# Side-chain changes in a minibinder against an NYN domain protein

Target, an NYN domain-containing protein from an Acidimicrobiaceae bacterium (possibly a single domain): MFLGDIENLAGRPHGPTCTDVKAIAAAVHKTFGHLDPQCVLACAHCNAPAVWFNWPDARHLARSGPNGADLRLIQVVEDERVAERFDTVIIGSADGDFADTAAQLASAGVHVICALGKGRASKELQLAVREMVRLPIDWKPLDATVAAAACVVGEQRSA

Starting binder, 64 residues: SYYRRRIDDYLDRLERFIAAIDPELLREFRRKRRRFLRKYDEEMEKWRRQGGGNEDDVEINLAN

This is the structural model for those sequences.
């Protein structure tokens, strides 16, 4: 299972761009596609369109407020018994809010991977996980006019 | 509601951007916009009917 805090992975002050979401999705597929992970993504409601348009093949959750995305993904792990159902869990966040969840999954025998975007993992998260991977995200310039328009629509290609 | 309005404002800005840069994409963008908003509004309505308290915690399933 891949648990994605898209806002954390993008590290933008004003939320992820459509280009950011596409680049993150491509990096996750390149790095972890061989595992065929169930992807569960969380973001604030205001960022939901950008994530939905550019990463449609995923489960989409919206939760706003302080640490909303983190709390929602932690709730998935607890409520859906993820430790009992998955051998590998990939945490797409640098945030220390996941440290206890990672430790609980590891103590249950789950192989826990921390996947990083731009930021550095918190000390608490580093101590809780056994493996860390920086995603090979191809950050595009925000002012690429034609590419930005295609990215906003979700890369419309003929058939 | 507060989040619904903010989403509309964001989608309005995206639509104006596409209209200025590549108007041939407007038809597909408007189709995706309508599909997203229909799904969002359906999920909010289901959540409210099931006794949901806080719209901050809405699951939007777009796997179709």
């Amino acid at each position: 299972m891949f648990l994605g805090d898209i806002e954390n992975l993008a590290g933008r002050p004003h939320g992820p761009t459509c280009t950011d979401v596409k680049a993150i999705a491509a990096a996750v597929h390149k790095t972890f596609g061989h595992l065929d992970p169930q992807c569960v993504l969380a973001c604030a409601h205001c960022n939901a369109p950008a994530v939905w348009f550019n990463w449609p093949d995923a489960r989409h959750l919206a939760r706003s407020g302080p640490n909303g995305a983190d709390l929602r993904l932690i709730q998935v792990v607890e409520d859906e018994r993820v430790a009992e159902r998955f051998d590998t869990v990939i945490i797409g966040s640098a945030d220390g809010d996941f440290a206890d969840t990672a430790a609980q999954l590891a103590s249950a025998g789950v192989h826990v991977i921390c996947a990083l975007g731009k930021g550095r993992a918190s000390k608490e998260l580093q101590l809780a996980v056994r493996e860390m991977v920086r995603l090979p995200i191809d950050w595009k310039p925000l002012d690429a006019t034609v590419a930005a328009a295609a990215c906003v629509v979700g890369e419309q290609r003929s058939a | 509601s507060y989040y619904r309005r903010r989403i509309d404002d964001y989608l309005d800005r995206l639509e104006r951007f596409i209209a200025a840069i590549d108007p041939e994409l407007l038809r597909e963008f408007r189709r995706k916009r309508r599909r997203f908003l229909r799904k969002y509004d359906e999920e909010m309505e289901k959540w409210r009917r099931q006794g949901g308290g806080n719209e901050d915690d809405v699951e939007i399933n777009l796997a179709n």

The target site included a helical surface around His45, Pro49, Trp52, Phe53 and Ala148 to Val153, which faced two binder helices. A neighboring target strand, His60 to Arg63, paired with the binder's tail.

All structures and binding outcomes here were computed, and none was measured. Each candidate was built from and compared with the template, the best design up to that point.

## Tyr3 to Gln, Asp56 to Ala

Binder Tyr3 lay against target His45 and Ser64, and binder Asp56 shared a backbone hydrogen bond with Ser64. The candidate ranked worse and had no reliable pose. Losing the aromatic ring or altering the loop could have been responsible.

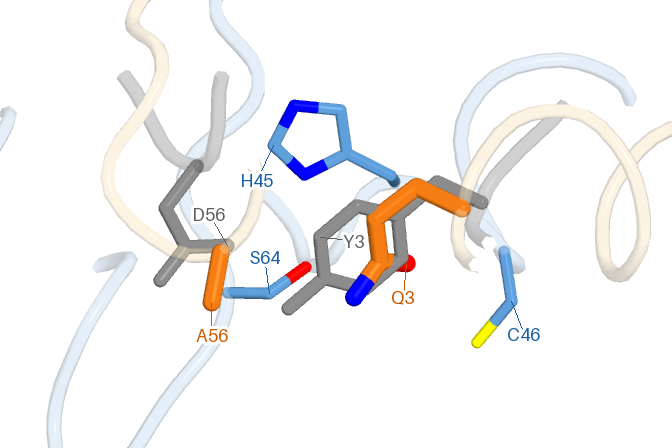
Tyr3 to Gln and Asp56 to Ala near target His45, Cys46 and Ser64, with old side chains gray, new ones orange and target residues blue. These views use one predicted model apiece and draw its polar contacts as dashes; the text goes by what most predictions agree on, which may be fewer bonds.

## Leu11 to Tyr, Asp57 to Glu

Binder Leu11 contacted target Pro49 and Phe53, while binder Asp57 formed a salt bridge with target Arg72. This pair scored below the template, with uncertain placement. Glutamate retained the charge, suggesting a problem with its reach or with tyrosine's shape.

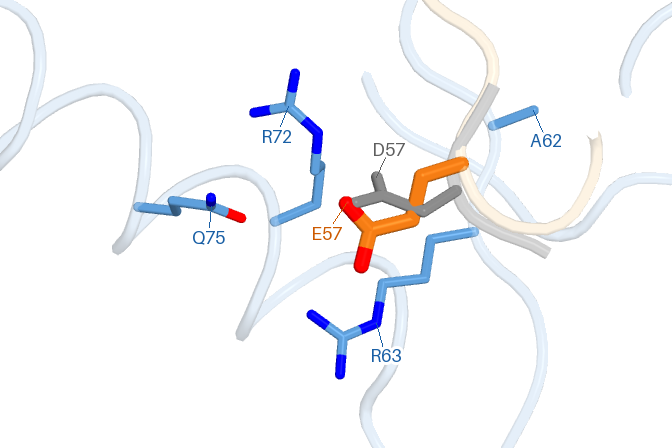
Asp57 to Glu near target Arg63 and Arg72.

## Leu25 to Thr, Lys32 to Tyr

In the second binder helix, Leu25 covered target Ala149, Ala150 and Val153. Lys32 touched target Phe53 and Val153, hydrogen bonding to the latter's backbone. The changes were predicted to be very damaging, and no dependable complex emerged. Threonine offers less nonpolar surface, and tyrosine may not replace lysine's flexible donor.

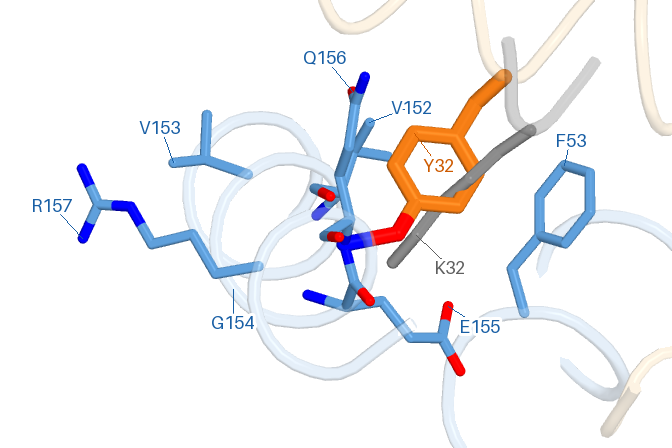
Lys32 to Tyr near target Phe53 and Val153.

## Phe17 to Glu, Ala63 to Asn

Binder Phe17 rested on target Ala148, Ala149 and Val152, whereas binder Ala63 had no consistent contact. The candidate ranked higher and became the template.

Glu17 only grazed target Ala144 and Ala148, but binder Leu14 and Ile18 now reached Ala148. Binder Asn63 touched target Arg59 and hydrogen bonded to the target His60 backbone. Either helix repacking or the added tail bond may have helped.

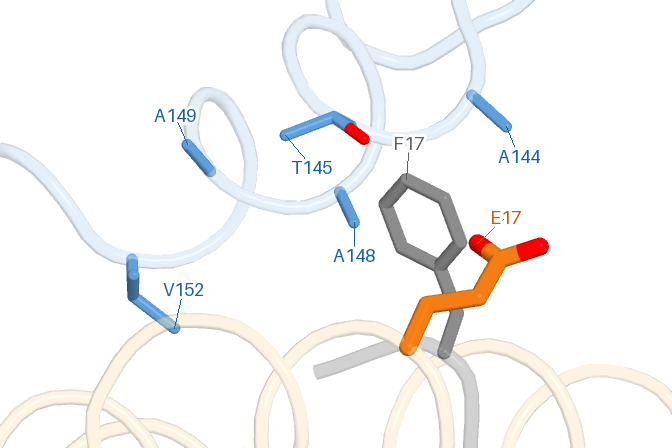
Phe17 to Glu near target Ala144, Ala148, Ala149 and Val152.

## Arg33 to His, Glu55 to Ile

Binder Arg33 and Glu55 only brushed target Phe53 and His45, respectively. The candidate ranked far lower, without a trustworthy pose. Such faint contacts did not explain the drop.

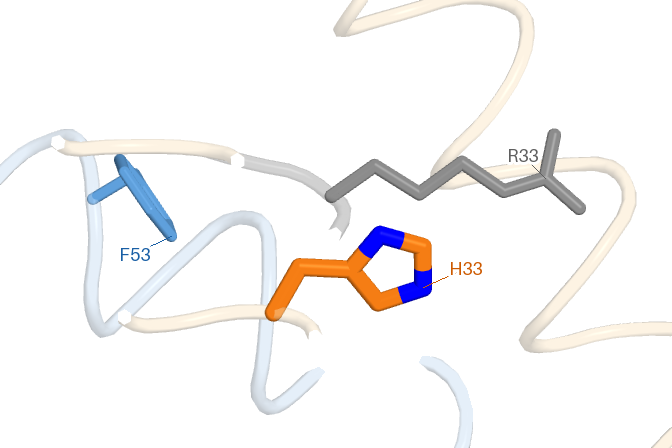
Arg33 to His beside target Phe53.

## Lys32 to Ser, Glu59 to Tyr

Binder Lys32 lay along target Phe53 and now hydrogen bonded to the target Cys151 backbone. Binder Glu59 formed salt bridges with target Arg63 and Arg72. Replacing both scored far below the template and left the pose unresolved. Serine probably lacked the reach, and tyrosine could not supply the negative charge.

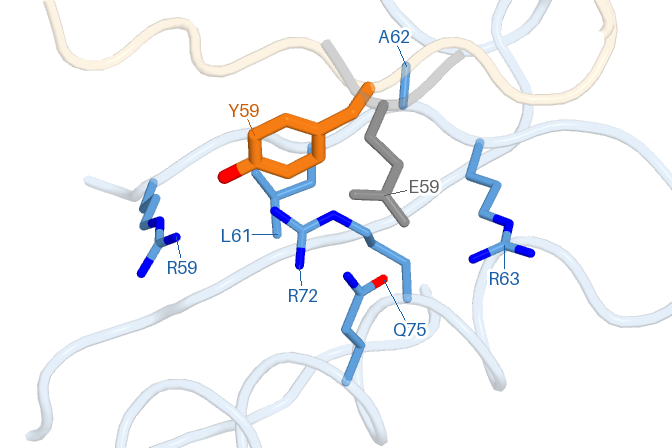
Glu59 to Tyr near target Arg63 and Arg72, with the variant overlaid on the earlier pose.

## Leu62 to Met, Asn64 to Leu

Binder Leu62 made main-chain hydrogen bonds with target Trp52 and His60. Binder Asn64 contacted and hydrogen bonded to target Trp52 and Pro56. The candidate ranked much worse.

Met62 touched target His60 but paired with the target Ala58 backbone, and Leu64 merely skimmed target Asp57. The tail appeared to have slipped, perhaps because leucine lacks asparagine's hydrogen-bonding amide.

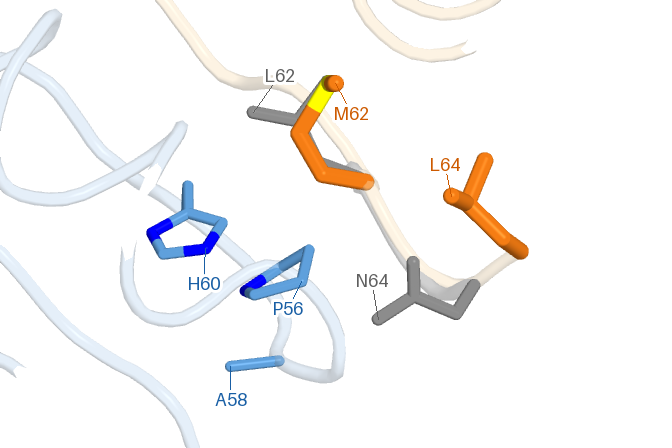
Leu62 to Met and Asn64 to Leu near target Pro56, Ala58 and His60, with the old binder overlaid on the new pose.

## Lys32 to Ile, Asn64 to Pro

Binder Lys32 engaged target Phe53 and Cys151, and binder Asn64 engaged target Trp52 and Pro56. The pair was predicted to be highly damaging, with no credible placement. Neither new side chain can hydrogen bond, which may explain the result.

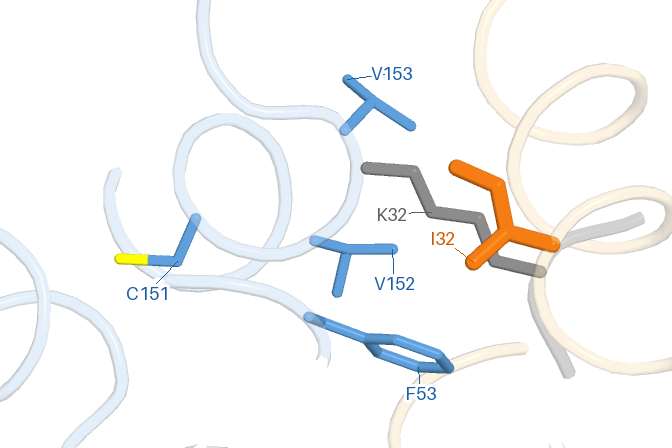
Lys32 to Ile near target Phe53 and Cys151.

## Leu62 to Ile

The main chain of binder Leu62 bonded to target Trp52 and His60. This single change ranked far lower, and the model could not settle on a pose. Since the residues are isomers, the position seemed sensitive to shape, with branching near the backbone possibly disturbing the fit.

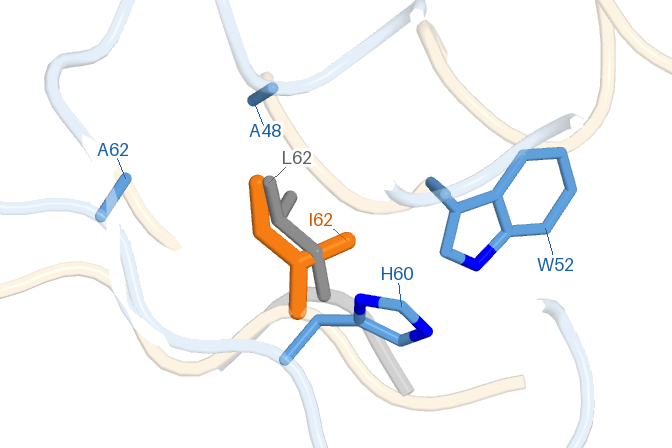
Leu62 to Ile near target Trp52 and His60.

## Tyr10 to Asn, Phe29 to Ser

Binder Tyr10 leaned on target Pro49, and binder Phe29 spanned target Phe53 and Val152. The candidate scored far below the template and lacked a reliable pose. Small polar residues probably left this hydrophobic surface poorly covered.

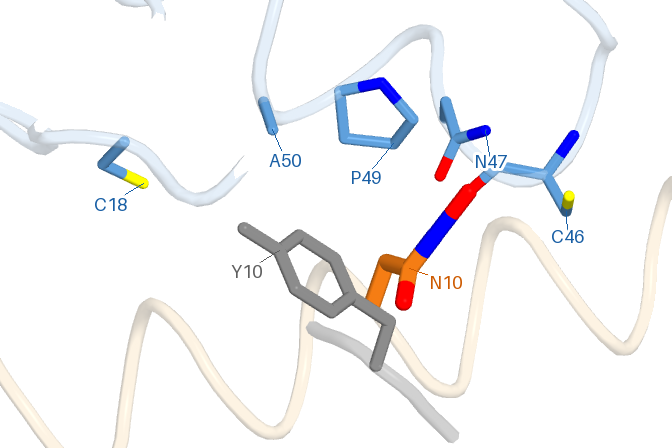
Tyr10 to Asn near target Pro49 and Ala50.

## Arg6 to Lys, Leu11 to Ile

Binder Arg6 touched target Cys46, and binder Leu11 met target Pro49 and Phe53. Although chemically conservative, the changes ranked much worse, leaving the placement uncertain. Preserving charge and hydrophobicity apparently did not preserve fit, and isoleucine also favors helices less than leucine does.

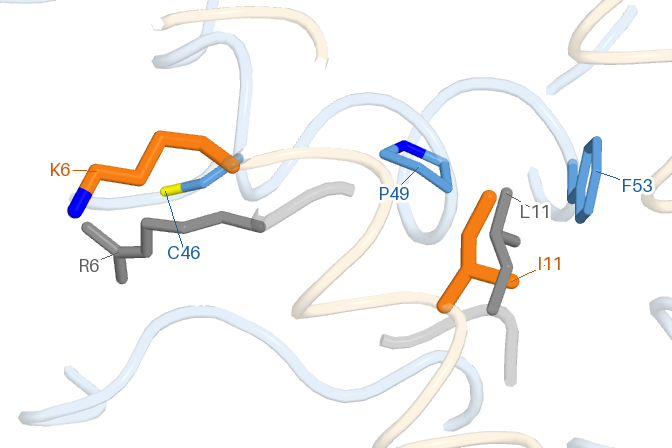
Arg6 to Lys and Leu11 to Ile near target Cys46, Pro49 and Phe53.

## Leu11 to Ala, Leu14 to Met

Binder Leu11 sat against target Pro49 and Phe53, and binder Leu14 against target Ala148 and Cys151. The candidate ranked far lower, with no convincing complex. Larger, isomeric and smaller replacements had now accompanied losses at position 11, suggesting a preference for leucine's shape, although none was tested alone.

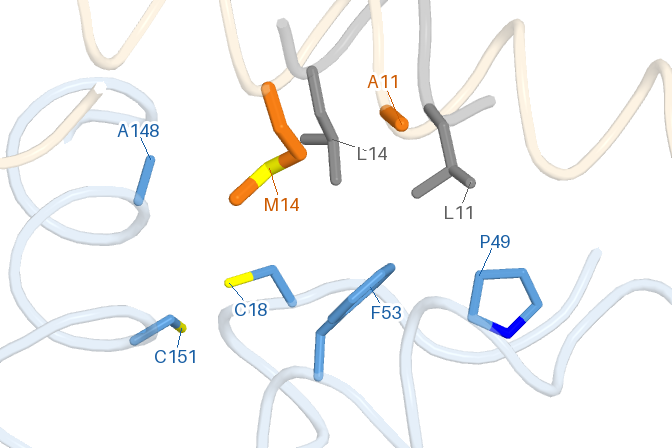
Leu11 to Ala and Leu14 to Met near target Pro49, Phe53, Ala148 and Cys151.

## Arg33 to Tyr

Binder Arg33 made only marginal contact with target Phe53. Tyrosine was predicted to be severely damaging and gave no dependable pose. The contacts did not explain this, but together with the histidine candidate it hinted that arginine's charge or flexibility mattered.

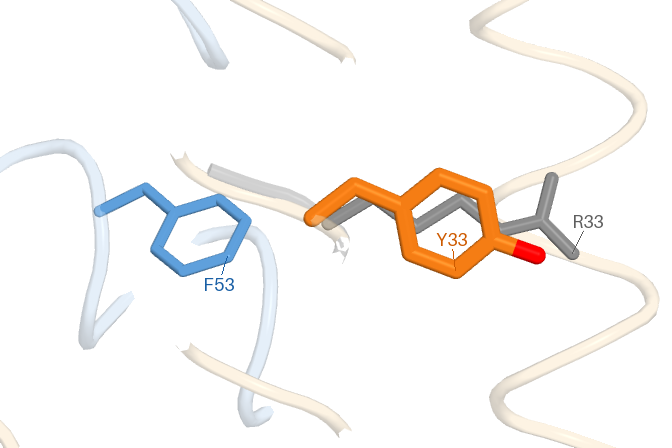
Arg33 to Tyr beside target Phe53.

## Val58 to Ala

Binder Val58, in the loop preceding the strand, hydrogen bonded through its backbone to target His45. Alanine scored far above the template and was carried forward.

The His45 bond persisted. Binder Asp56 gained contact with target Gly65, and binder Glu59 with target Arg63, while losing its salt bridge to target Arg72. A smaller side chain may have let the loop settle more comfortably.

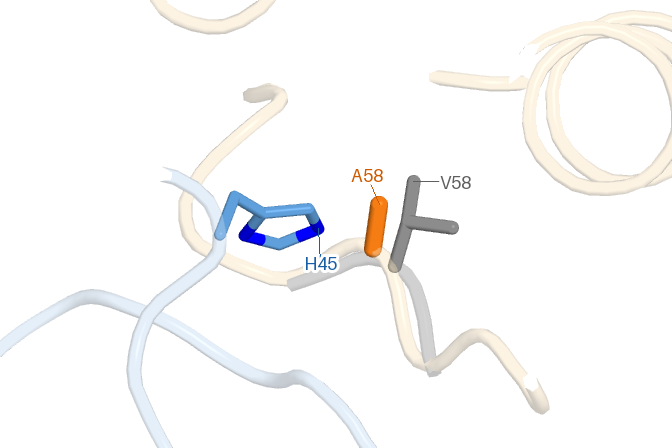
Val58 to Ala beside target His45.

## Ile7 to Val, Ala58 to Glu

Binder Ile7 contacted target Pro49, and binder Ala58 held the backbone bond to target His45. The candidate ranked much worse and could not be placed reliably. Valine may have loosened the helix packing, or glutamate may have crowded a position that favored a small residue.

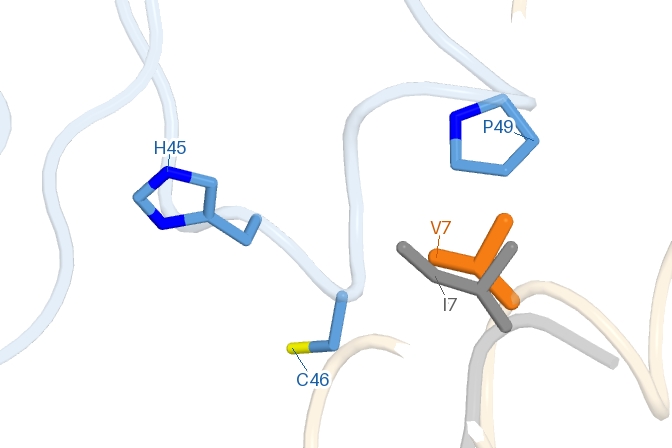
Ile7 to Val near target His45, Cys46 and Pro49.

## Phe36 to Arg

Binder Phe36 nestled among target Ala48, Pro49, Trp52 and Phe53. This change alone scored far below the template, with no trustworthy pose. Arginine would put a charge into a nonpolar, partly aromatic patch, probably without compensating for the lost ring.

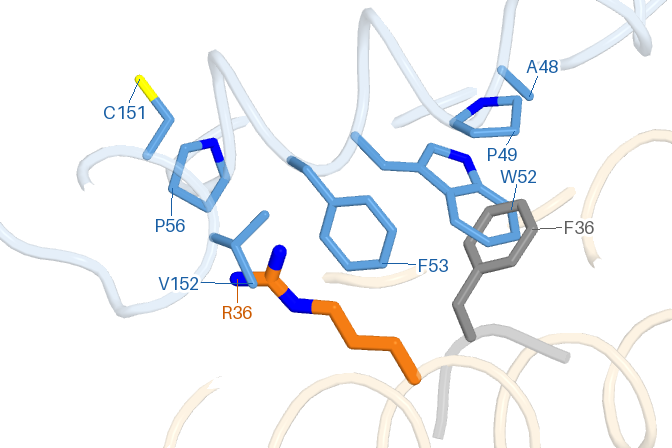
Phe36 to Arg among target Ala48, Pro49, Trp52 and Phe53.

## Glu55 to Met, Asp57 to Ser

Binder Glu55 lightly touched target His45, and binder Asp57 now formed a salt bridge with target Arg63. The pair ranked far lower, its pose unresolved. Removing two acids near target arginines was a plausible cause, though the earlier glutamate candidate suggested that charge alone might not suffice at position 57.

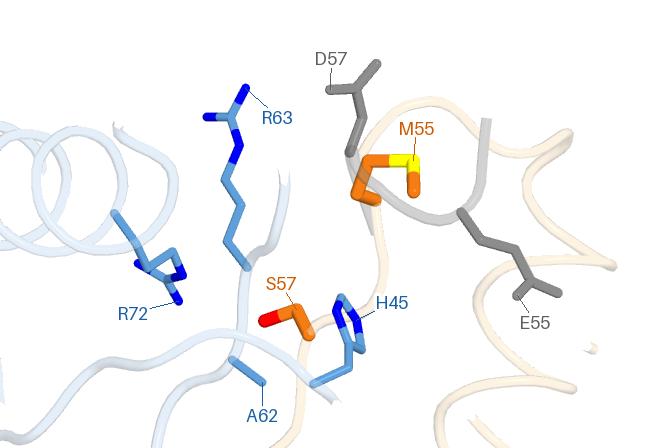
Glu55 to Met and Asp57 to Ser near target His45, Arg63 and Arg72, with the variant overlaid on the earlier pose.

## Lys39 to Glu, Asn61 to Ser

Binder Lys39 had no persistent target contact, and binder Asn61 rested against target Leu61. The changes were predicted to be advantageous, and the candidate became the template.

Glu39 also stayed clear of the target, while Ser61 grazed target His60 and Leu61. Binder Asn63 and Asn64 gained backbone-mediated hydrogen bonds with target Trp52, as binder Leu62 lost its own and Asn63 released target Arg59 and His60. This rearrangement may have helped, but neither change could be credited separately.

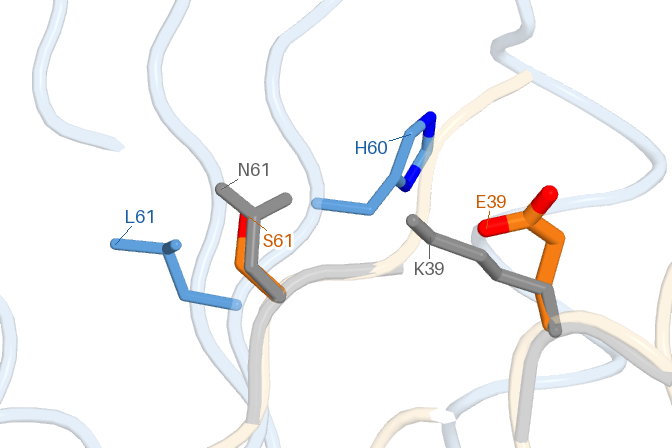
Lys39 to Glu and Asn61 to Ser, with target His60 and Leu61.

## Leu62 to Trp, Asn63 to Ile

Binder Leu62 paired with the target His60 backbone, and the main chain of binder Asn63 bonded to target Trp52. The candidate ranked much worse.

The new tryptophan kept the pairing and touched target Ala48, Trp52, His60 and Ala62. Binder Ile63 met target Arg59 but lost the Trp52 bond, and binder Asp57 lost its salt bridge to target Arg63. The added bulk may have displaced neighboring interactions.

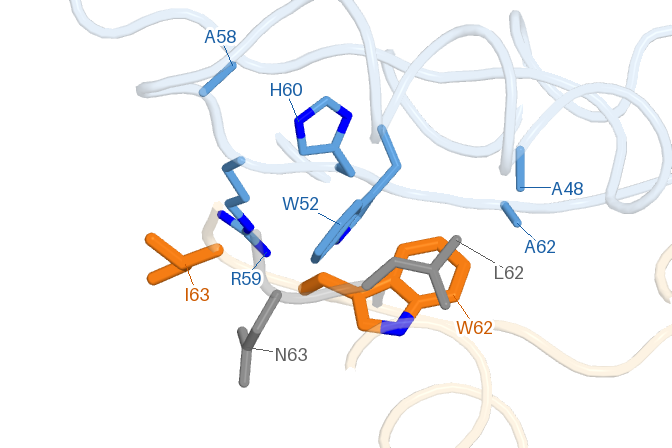
Leu62 to Trp and Asn63 to Ile near target Trp52, Arg59 and His60.

## The resulting design and what the predictions favored

The best design carried Phe17 to Glu, Lys39 to Glu, Val58 to Ala, Asn61 to Ser and Ala63 to Asn. It ranked far above the starting binder, with a confidently modelled interface.

Final binder: SYYRRRIDDYLDRLEREIAAIDPELLREFRRKRRRFLREYDEEMEKWRRQGGGNEDDAEISLNN

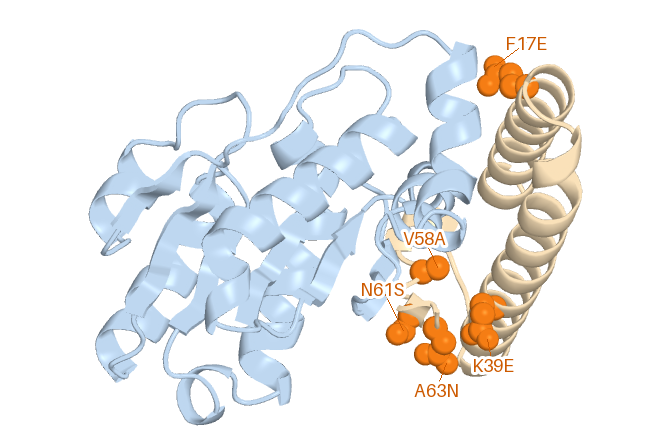
The final complex, with the target pale blue, the binder pale orange and side chains differing from the start as orange spheres.

On the helices, the predictions favored closely fitting hydrophobic side chains over target Pro49, Trp52, Phe53 and Val152. Binder Phe36 had the clearest support, with evidence from paired changes for Ile7, Tyr10, Leu11, Leu14, Leu25 and Phe29. They also favored keeping binder Lys32, which combined packing with a hydrogen bond, and Arg33 despite its faint contact. Position 17 did not need an aromatic ring.

In the binder tail, they favored backbone pairing with the target strand, acidic Asp57 and Glu59 facing target Arg63, a small residue at 58, leucine at 62, and asparagines at 63 and 64 near target Trp52. They argued against putting charged or small polar residues into the central hydrophobic patch, removing the loop's acids, or reshaping position 62, even with a residue that added contacts.